# Designing a minibinder against a WxL domain

The target is a WxL domain-containing protein from Companilactobacillus farciminis.

Target sequence: MITIQSILITYTDGENYYISQTDLREFYSSPNIDTHIDFNQGTNVEKFLQTADFESFFDWGDLNLSTKEENEISLITYDNYGRKSNTINYSVIYQNKDLSLDVNDYRFNPVNLGGKKLISRQGDWDVKVNSYNAKCQLFAQQTSDFVLENNFNTVMNAGMIFKDENDDVRSLIDEKQLIAYDSTGGKVDKVTDVADAWDSDEGILLQLNGLNLPGEYSSELTWTLVDSDM

Starting binder: MVRVEISDDVDEDGRPRLRVRLFTNEKDFKKVNKILLKVIIFTALEFPDAKEVLIIIFFLKNVEFEDGKYVYKGGKKFSFKIS

This is the structural model for those sequences.
Amino acid sequence: MITIQSILITYTDGENYYISQTDLREFYSSPNIDTHIDFNQGTNVEKFLQTADFESFFDWGDLNLSTKEENEISLITYDNYGRKSNTINYSVIYQNKDLSLDVNDYRFNPVNLGGKKLISRQGDWDVKVNSYNAKCQLFAQQTSDFVLENNFNTVMNAGMIFKDENDDVRSLIDEKQLIAYDSTGGKVDKVTDVADAWDSDEGILLQLNGLNLPGEYSSELTWTLVDSDM
Amino acid sequence: MVRVEISDDVDEDGRPRLRVRLFTNEKDFKKVNKILLKVIIFTALEFPDAKEVLIIIFFLKNVEFEDGKYVYKGGKKFSFKIS
Repeated sequence: MITIQSILITYTDGENYYISQTDLREFYSSPNIDTHIDFNQGTNVEKFLQTADFESFFDWGDLNLSTKEENEISLITYDNYGRKSNTINYSVIYQNKDLSLDVNDYRFNPVNLGGKKLISRQGDWDVKVNSYNAKCQLFAQQTSDFVLENNFNTVMNAGMIFKDENDDVRSLIDEKQLIAYDSTGGKVDKVTDVADAWDSDEGILLQLNGLNLPGEYSSELTWTLVDSDM
Repeated sequence: MVRVEISDDVDEDGRPRLRVRLFTNEKDFKKVNKILLKVIIFTALEFPDAKEVLIIIFFLKNVEFEDGKYVYKGGKKFSFKIS
């Protein structure tokens, strides 16, 4: 049976790091390495990273890698007969990404009993996506009922909806809904003001579905901002 | 925090390669590079027939990893008055 006995790592600039058979044996003999773990590819490598104390077994100098350009690393494995087994070429790229959402607590316009059934936003809502080097999607879902502020047993017969520019309506109750996206992904800081694009009868609105007791109700909407390059 | 995703990929010429996506909010590049070395050793041992590997290291600010995606997630209060 052919097994890996040693590894040579060569950087593009010609620096070399050699991992000996002794180093590999000491690494695999560490009590922090569990060879009986059931793995999938992602879980196995993350478990490996958490359970291995590499600083105790490998005296590596600082890697001199560029954070701005693609780096090339060559790795050569040697078998138990000292023969060159495989050459693996690594391309290593650093990418900075930033993605964040600025949102607040919001209000819908008040109504009188027997009034409008589709309720618009009170005031200007600031729903802002900050991005750098990231394509993104913004989702929203109503994650609680509207309940009366002084009586949590009183649930309003209502739900939040999203109405797009084509007058298509989607409920925010049953599943998260796509509210906005940005497919540009440029390496420049960008602020997207999502709610600024909505007319007063578009975007997130409140749909009343029946008679409700007077009072102030509140609910929770969960925002999810996703890096869509992933 | 460190997340690692390994998948099959093809290069621009259609040649097979291994793609590794490493996601971290670690700010110390020396620590990131040590994690990178661990990933390189892991792939060399677990994928000994690989010829080409692309490693992409994502520095993530203000996001969390959820259900295989990087997300910002939070609830906000919505209120309404009936008179």

All structures and outcomes here are computed predictions of how well the proteins fit together, not measurements.

## The helix and its neighbours

Round 1 changes binder Phe42 to Arg and Lys77 to Arg. Phe42 rests against the target's Asn44, Val45 and Phe48, while Lys77 meets its Asp105, Tyr106 and Ser218. Predicted binding is about the same, so the starting design remains the baseline, the best so far on which each round builds. Arg42 reaches the target's Asp34, Thr35 and Ile37, perhaps offsetting Arg77's lack of steady contact.

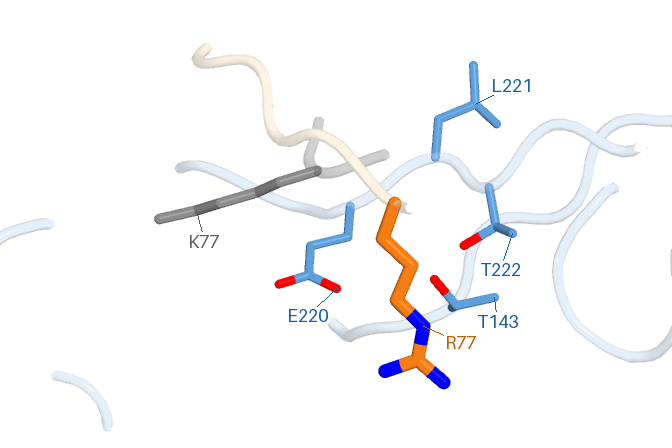
Lys77 to Arg near target Glu220, Leu221 and Thr222, with the old binder overlaid on the new pose; old side chains are gray, new ones orange and target residues blue. Each close-up shows one of several predicted models, with close polar atoms joined by dashes; a bond that most other predictions lack is treated as absent in the text.

Round 2 tries Phe42 to Pro alone, at the same patch. It is expected to make little difference. Proline still touches target Val45 and Phe48, suggesting that an aromatic ring is dispensable here.

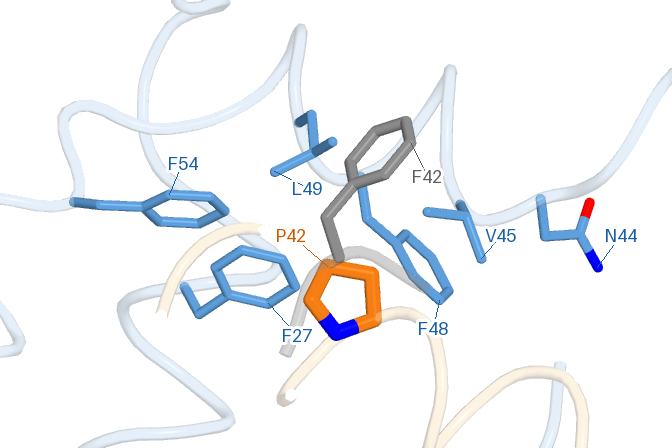
Phe42 to Pro beside target Asn44, Val45 and Phe48.

Round 3 changes Phe29 to Thr, replacing a helix residue that leans on target Thr67. Predicted binding holds steady. Threonine finds no lasting partner, so the original contact probably contributes little.

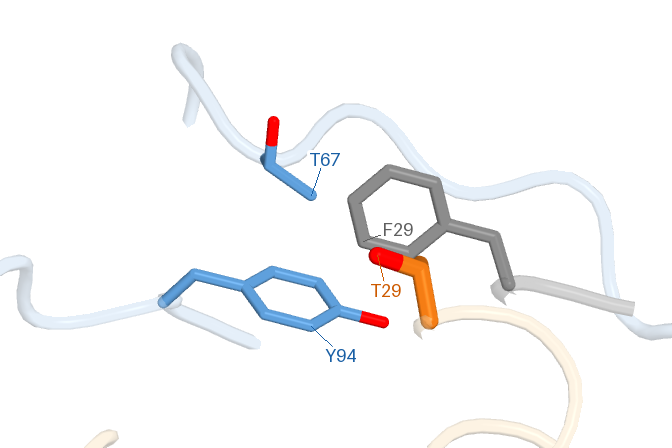
Phe29 to Thr near target Thr67 and Tyr94.

Round 4 pairs Leu37 to Tyr with Lys76 to Leu. Leu37 lies against target Trp60 and Leu63; Lys76, in the binder's last strand, touches target Val103, Asn104 and Trp223. The pair is expected to hurt. Both positions keep their partners, and Tyr37 adds a hydrogen bond to target Tyr11, so their contacts do not explain the setback.

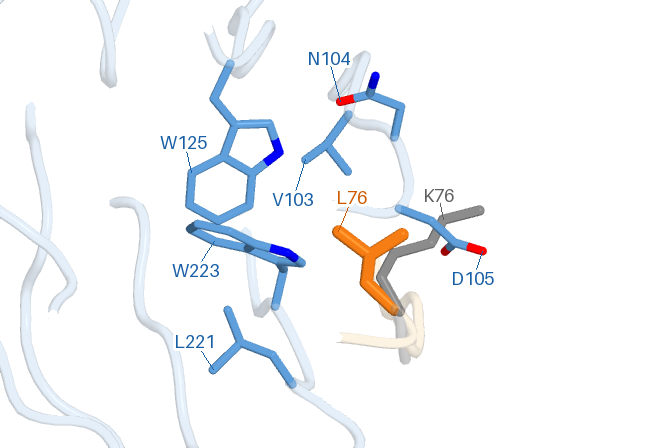
Lys76 to Leu beside target Val103, Asn104 and Trp223.

Round 5 changes Phe47 to Leu in the loop after the helix, where the ring touches target Gln41. This design is predicted to bind more weakly. Leucine meets target Asn44 instead, the binder shifts, and its Arg3 loses a salt bridge to target Glu46. The broader phenylalanine may help seat this region.

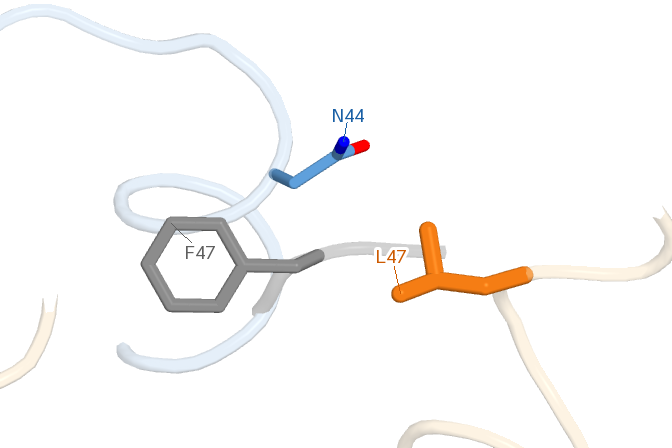
Phe47 to Leu near target Asn44, with the old binder overlaid on the new pose.

Round 6 combines Val4 to Leu with Ile40 to Arg. Val4 contacts target Val45 and Glu46, and Ile40 sits against target Tyr90. The result is expected to be a weaker binder. Leu4 loses the backbone hydrogen bond to Glu46, while Arg40 bonds to target Tyr11 but brings charge beside target Ile73 and Tyr90. Either edit could be responsible.

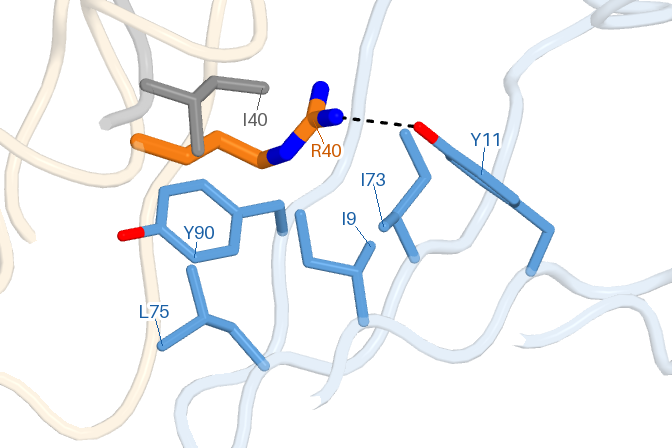
Ile40 to Arg among target Tyr11, Ile73 and Tyr90.

## The helix and the adjoining strand

Round 7 makes Leu37 to Ile and Glu52 to Leu. Leu37 touches target Trp60 and Leu63, and Glu52 hydrogen-bonds to target Asn89. Predicted binding is far weaker. The binder shifts, Ile37 retains only Trp60, and Leu52 has no steady partner. Leucine's side chain cannot hydrogen-bond, a plausible cost, though the edits are not separated.

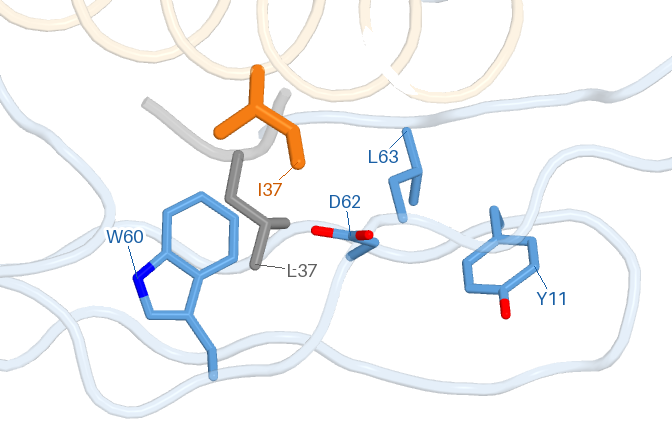
Leu37 to Ile near target Trp60 and Leu63.

Round 8 revisits the contact with target Thr67 through Phe29 to Leu. No real change in binding is expected. Leucine touches both Thr67 and target Tyr94, yet fares like threonine, again suggesting a tolerant position.

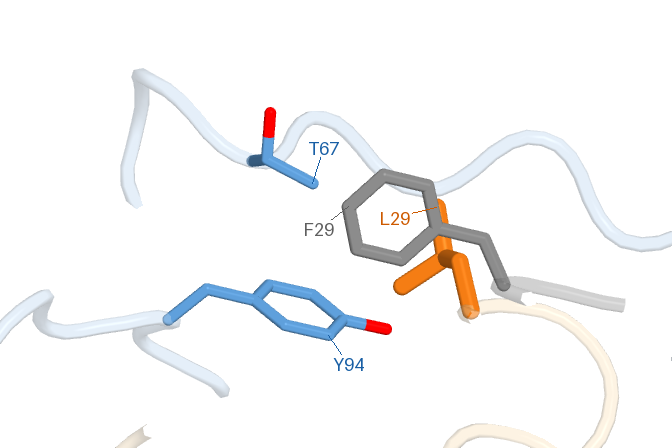
Phe29 to Leu beside target Thr67 and Tyr94.

Round 9 changes Lys38 to Tyr, where lysine lies along target Leu49 and Phe54. Predicted binding stays level. The ring meets target Phe27, Ile37, Phe48 and Phe54, but binder Val4 loses its hold on target Val45 and Glu46, so gains and losses may cancel.

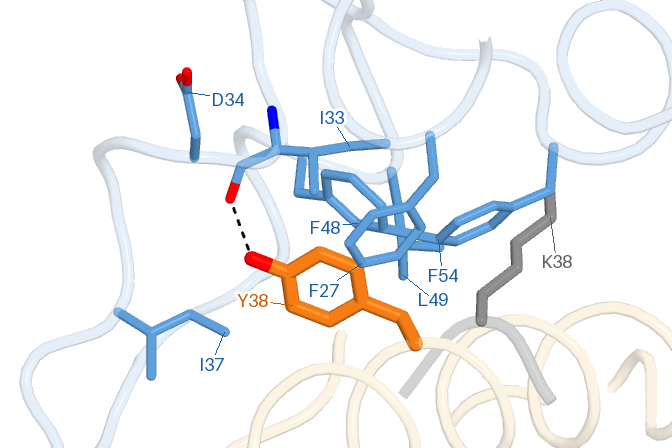
Lys38 to Tyr among target Phe27, Ile37, Phe48 and Phe54.

Round 10 tries Lys38 to Phe, at that same hydrophobic patch, with Ala50 to Gly, whose alanine grazes target Asn86, Thr87 and Ile88. The pair is expected to hurt badly. The binder moves, putting Phe38 against target Ile7 and Ile19 and leaving Gly50 without steady contact. Since tyrosine is tolerated at 38, a loop loosened by glycine is a possible cause, but an unproven one.

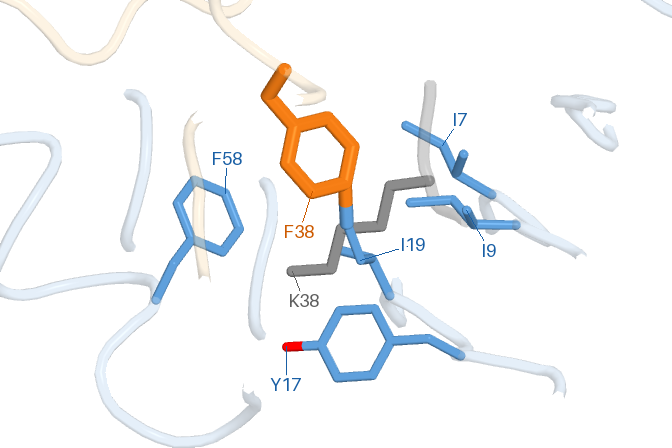
Lys38 to Phe near target Ile7 and Ile19, with the old binder overlaid on the new pose.

Round 11 edits both ends of a binder strand: Glu52 to Met and Phe59 to Leu. Glu52 bonds to target Asn89; Phe59 rests on target Tyr94 and pairs its backbone with target Gln95 and Lys97. The design is predicted to bind much more weakly. In the shifted pose, Met52 only brushes target Tyr90 and Leu59 has no stable contact. Either edit may unsettle the strand pairing.

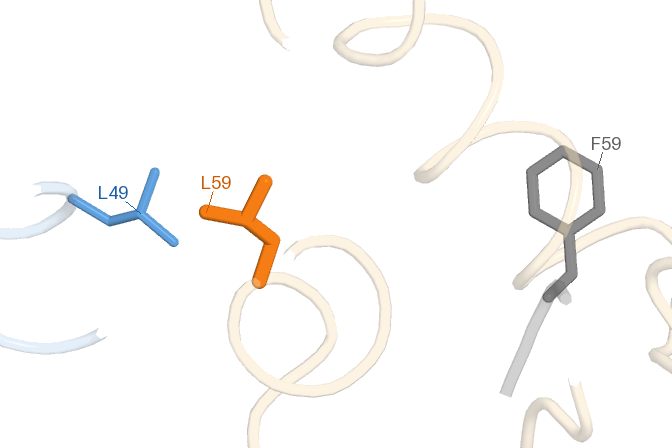
Phe59 to Leu near target Leu49, with the old binder overlaid on the new pose.

Round 12 joins Phe47 to Trp with Glu52 to Ser, altering the contacts with target Gln41 and Asn89. This is expected to be a far weaker binder. No reliable pose emerges, so the new contacts cannot be read. Every design replacing Glu52 has fared poorly, although each carries another edit.

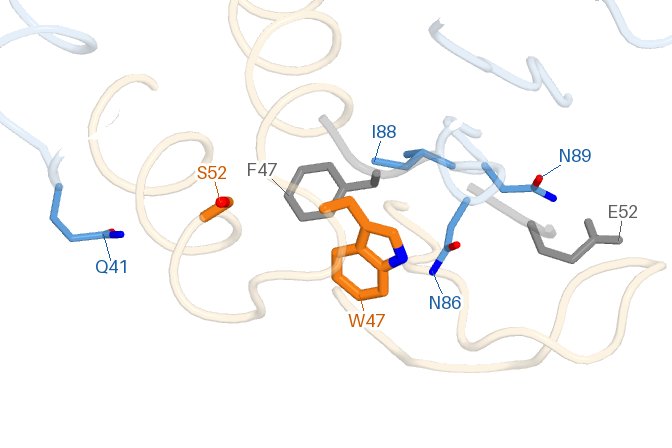
Phe47 to Trp and Glu52 to Ser, with target Gln41, Asn86, Ile88 and Asn89.

## The C-terminal strand

Round 13 makes Tyr72 to Val and Ile82 to Thr. Tyr72 touches target Leu101 and pairs with the backbone of target Leu225. Ile82 sits among target Leu113, Asn212, Pro214 and Tyr217. The pair is expected to help and becomes the baseline. Val72 preserves the backbone pairing, while Thr82 touches target Val111 and hydrogen-bonds through its side chain to the backbone of target Leu213 and Gly215. A hydroxyl plausibly suits this loop, though neither edit can take sole credit.

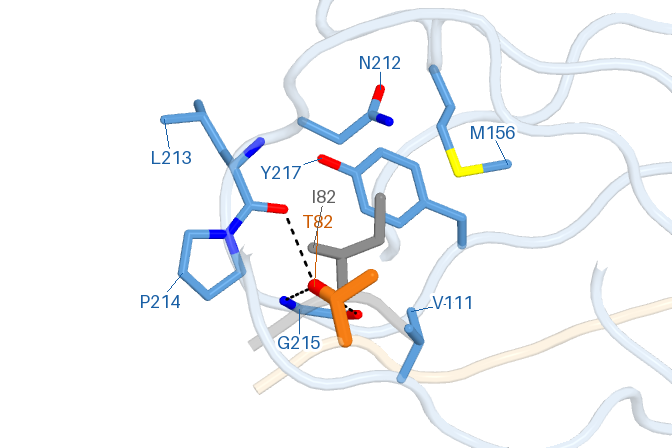
Ile82 to Thr beside target Val111, Leu213 and Gly215.

Round 14 changes Phe80 to Ile in a pocket lined by target Val111, Phe146, Met156, Leu206, Leu208 and Tyr217. The design is predicted to bind more tightly, and this edit also joins the baseline. Isoleucine keeps Phe146, Met156 and Leu206 and reaches target Phe108 and Ile119. Its branched shape favors strands and may fit the pocket better than a flat ring.

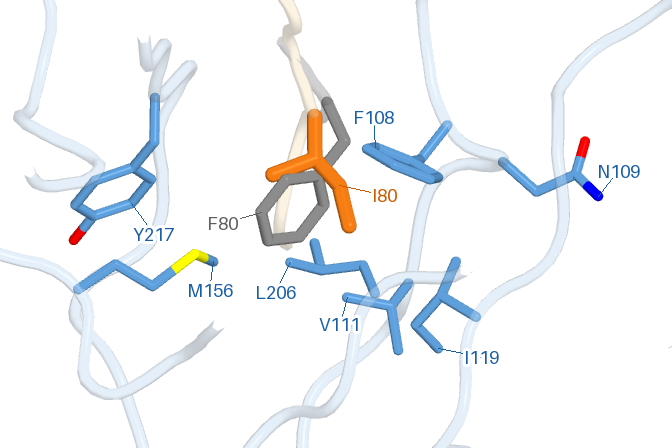
Phe80 to Ile among target Phe108, Ile119, Met156 and Leu206.

## Across the strands and helix

Round 15 changes Arg21 to Gln, replacing a residue that hydrogen-bonds to the backbone of target Asp229. Expected binding is essentially unchanged. Glutamine makes no steady contact, so that bond seems expendable.

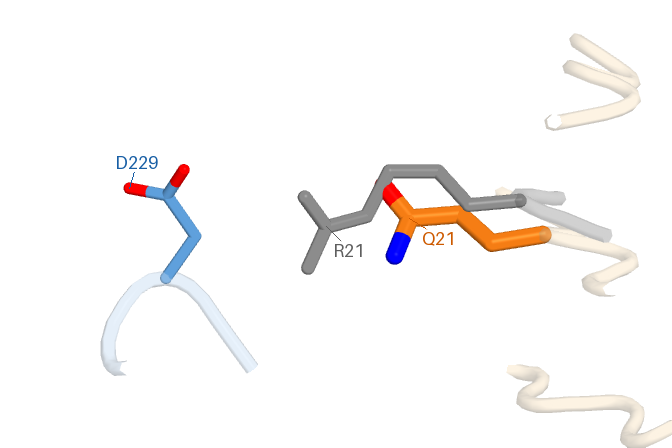
Arg21 to Gln near target Asp229.

Round 16 combines Ile40 to Val with Glu46 to Pro. Ile40 contacts target Tyr90, whereas Glu46 has no regular partner. Weaker binding is predicted. Val40 keeps Tyr90 and adds target Leu75, and Pro46 touches target Phe39. Proline may distort the helix end, but the valine cannot be excluded as a cause.

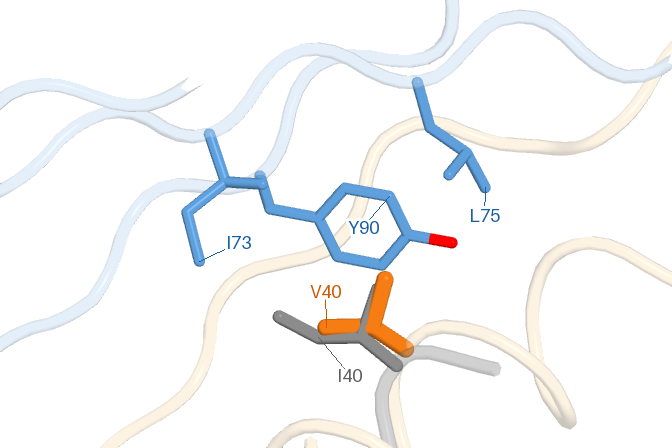
Ile40 to Val beside target Ile73, Leu75 and Tyr90.

Round 17 tries Ser79 to Asp. The serine touches target Arg107 and pairs its backbone with target Tyr106 and Phe108. The edit is expected to hurt. Aspartate forms a salt bridge with Arg107, but those backbone bonds disappear. It is a poor strand former, and the charge pair apparently does not compensate.

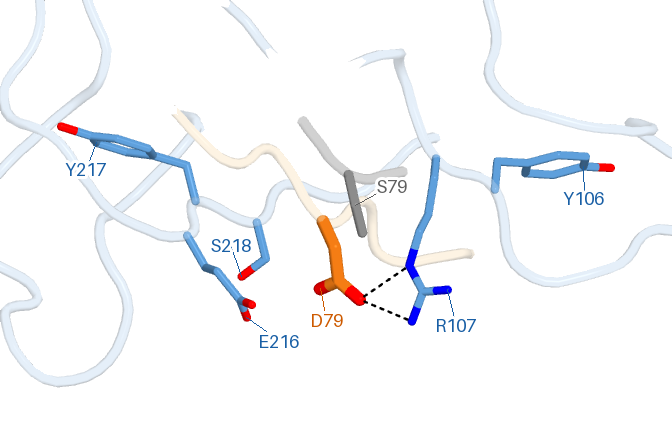
Ser79 to Asp beside target Tyr106 and Arg107.

Round 18 pairs Leu45 to Val with Gly75 to His. Leu45 nestles against target Ile4, Phe27 and Tyr28, while Gly75 skims target Glu220, Leu221 and Thr222. Predicted binding is about the same, and the baseline stands. Val45 loses Phe27 while His75 gains a hydrogen bond to Thr222, possibly an even trade.

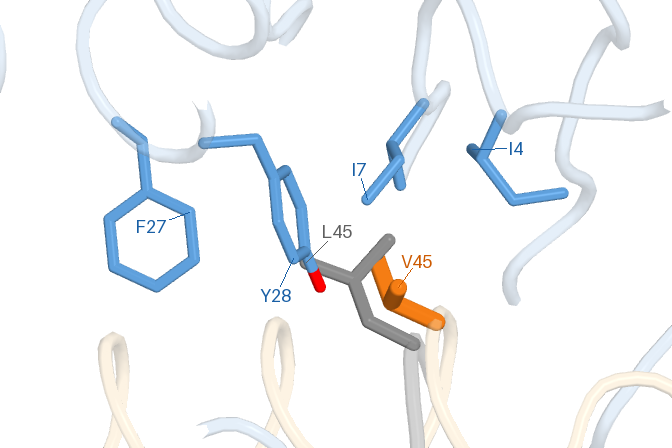
Leu45 to Val near target Ile4, Phe27 and Tyr28.

## The assembled interface

The best design comes from round 14 and carries Tyr72 to Val, Phe80 to Ile and Ile82 to Thr. It is predicted to bind far more tightly than the start, with a confidently modelled interface.

Final binder: MVRVEISDDVDEDGRPRLRVRLFTNEKDFKKVNKILLKVIIFTALEFPDAKEVLIIIFFLKNVEFEDGKYVVKGGKKFSIKTS

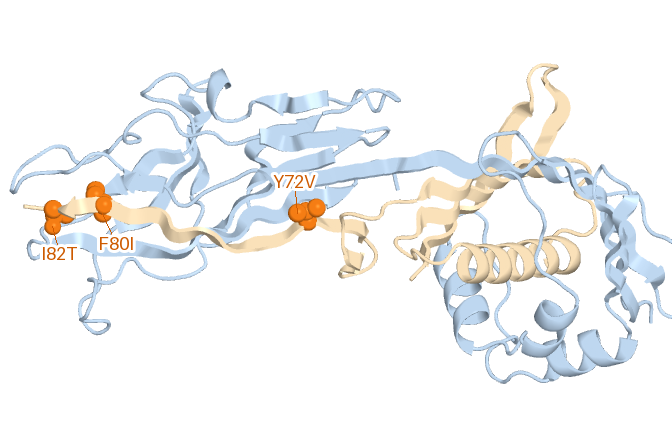
The final complex, with the target pale blue, the binder pale orange and side chains that differ from the start as orange spheres.

The predictions favor a binder that pairs backbones with the target in two regions. Binder residues 51 to 59 run along target Asn89 to Lys97, while residues 70 to 83 follow target Gly215 to Asp227 and Tyr106 to Leu113. The latter strand does best with branched, hydrophobic Ile80 beside the unedited aromatic Phe78, and with Val72 and the hydrogen-bonding Thr82 taken together. Serine is preferred to aspartate at 79, despite the nearby target arginine.

The binder's helix supplies hydrophobic packing through Leu37, Ile40 and Ile41, followed by aromatic Phe47 in the loop. Positions 21, 29 and 42 tolerate the substitutions tried, as does 38 with tyrosine. The predictions argue against leucine at 47 and, less certainly because the edits came in pairs, against replacing Glu52 or Phe59, or placing arginine at 40, proline at 46 or glycine at 50.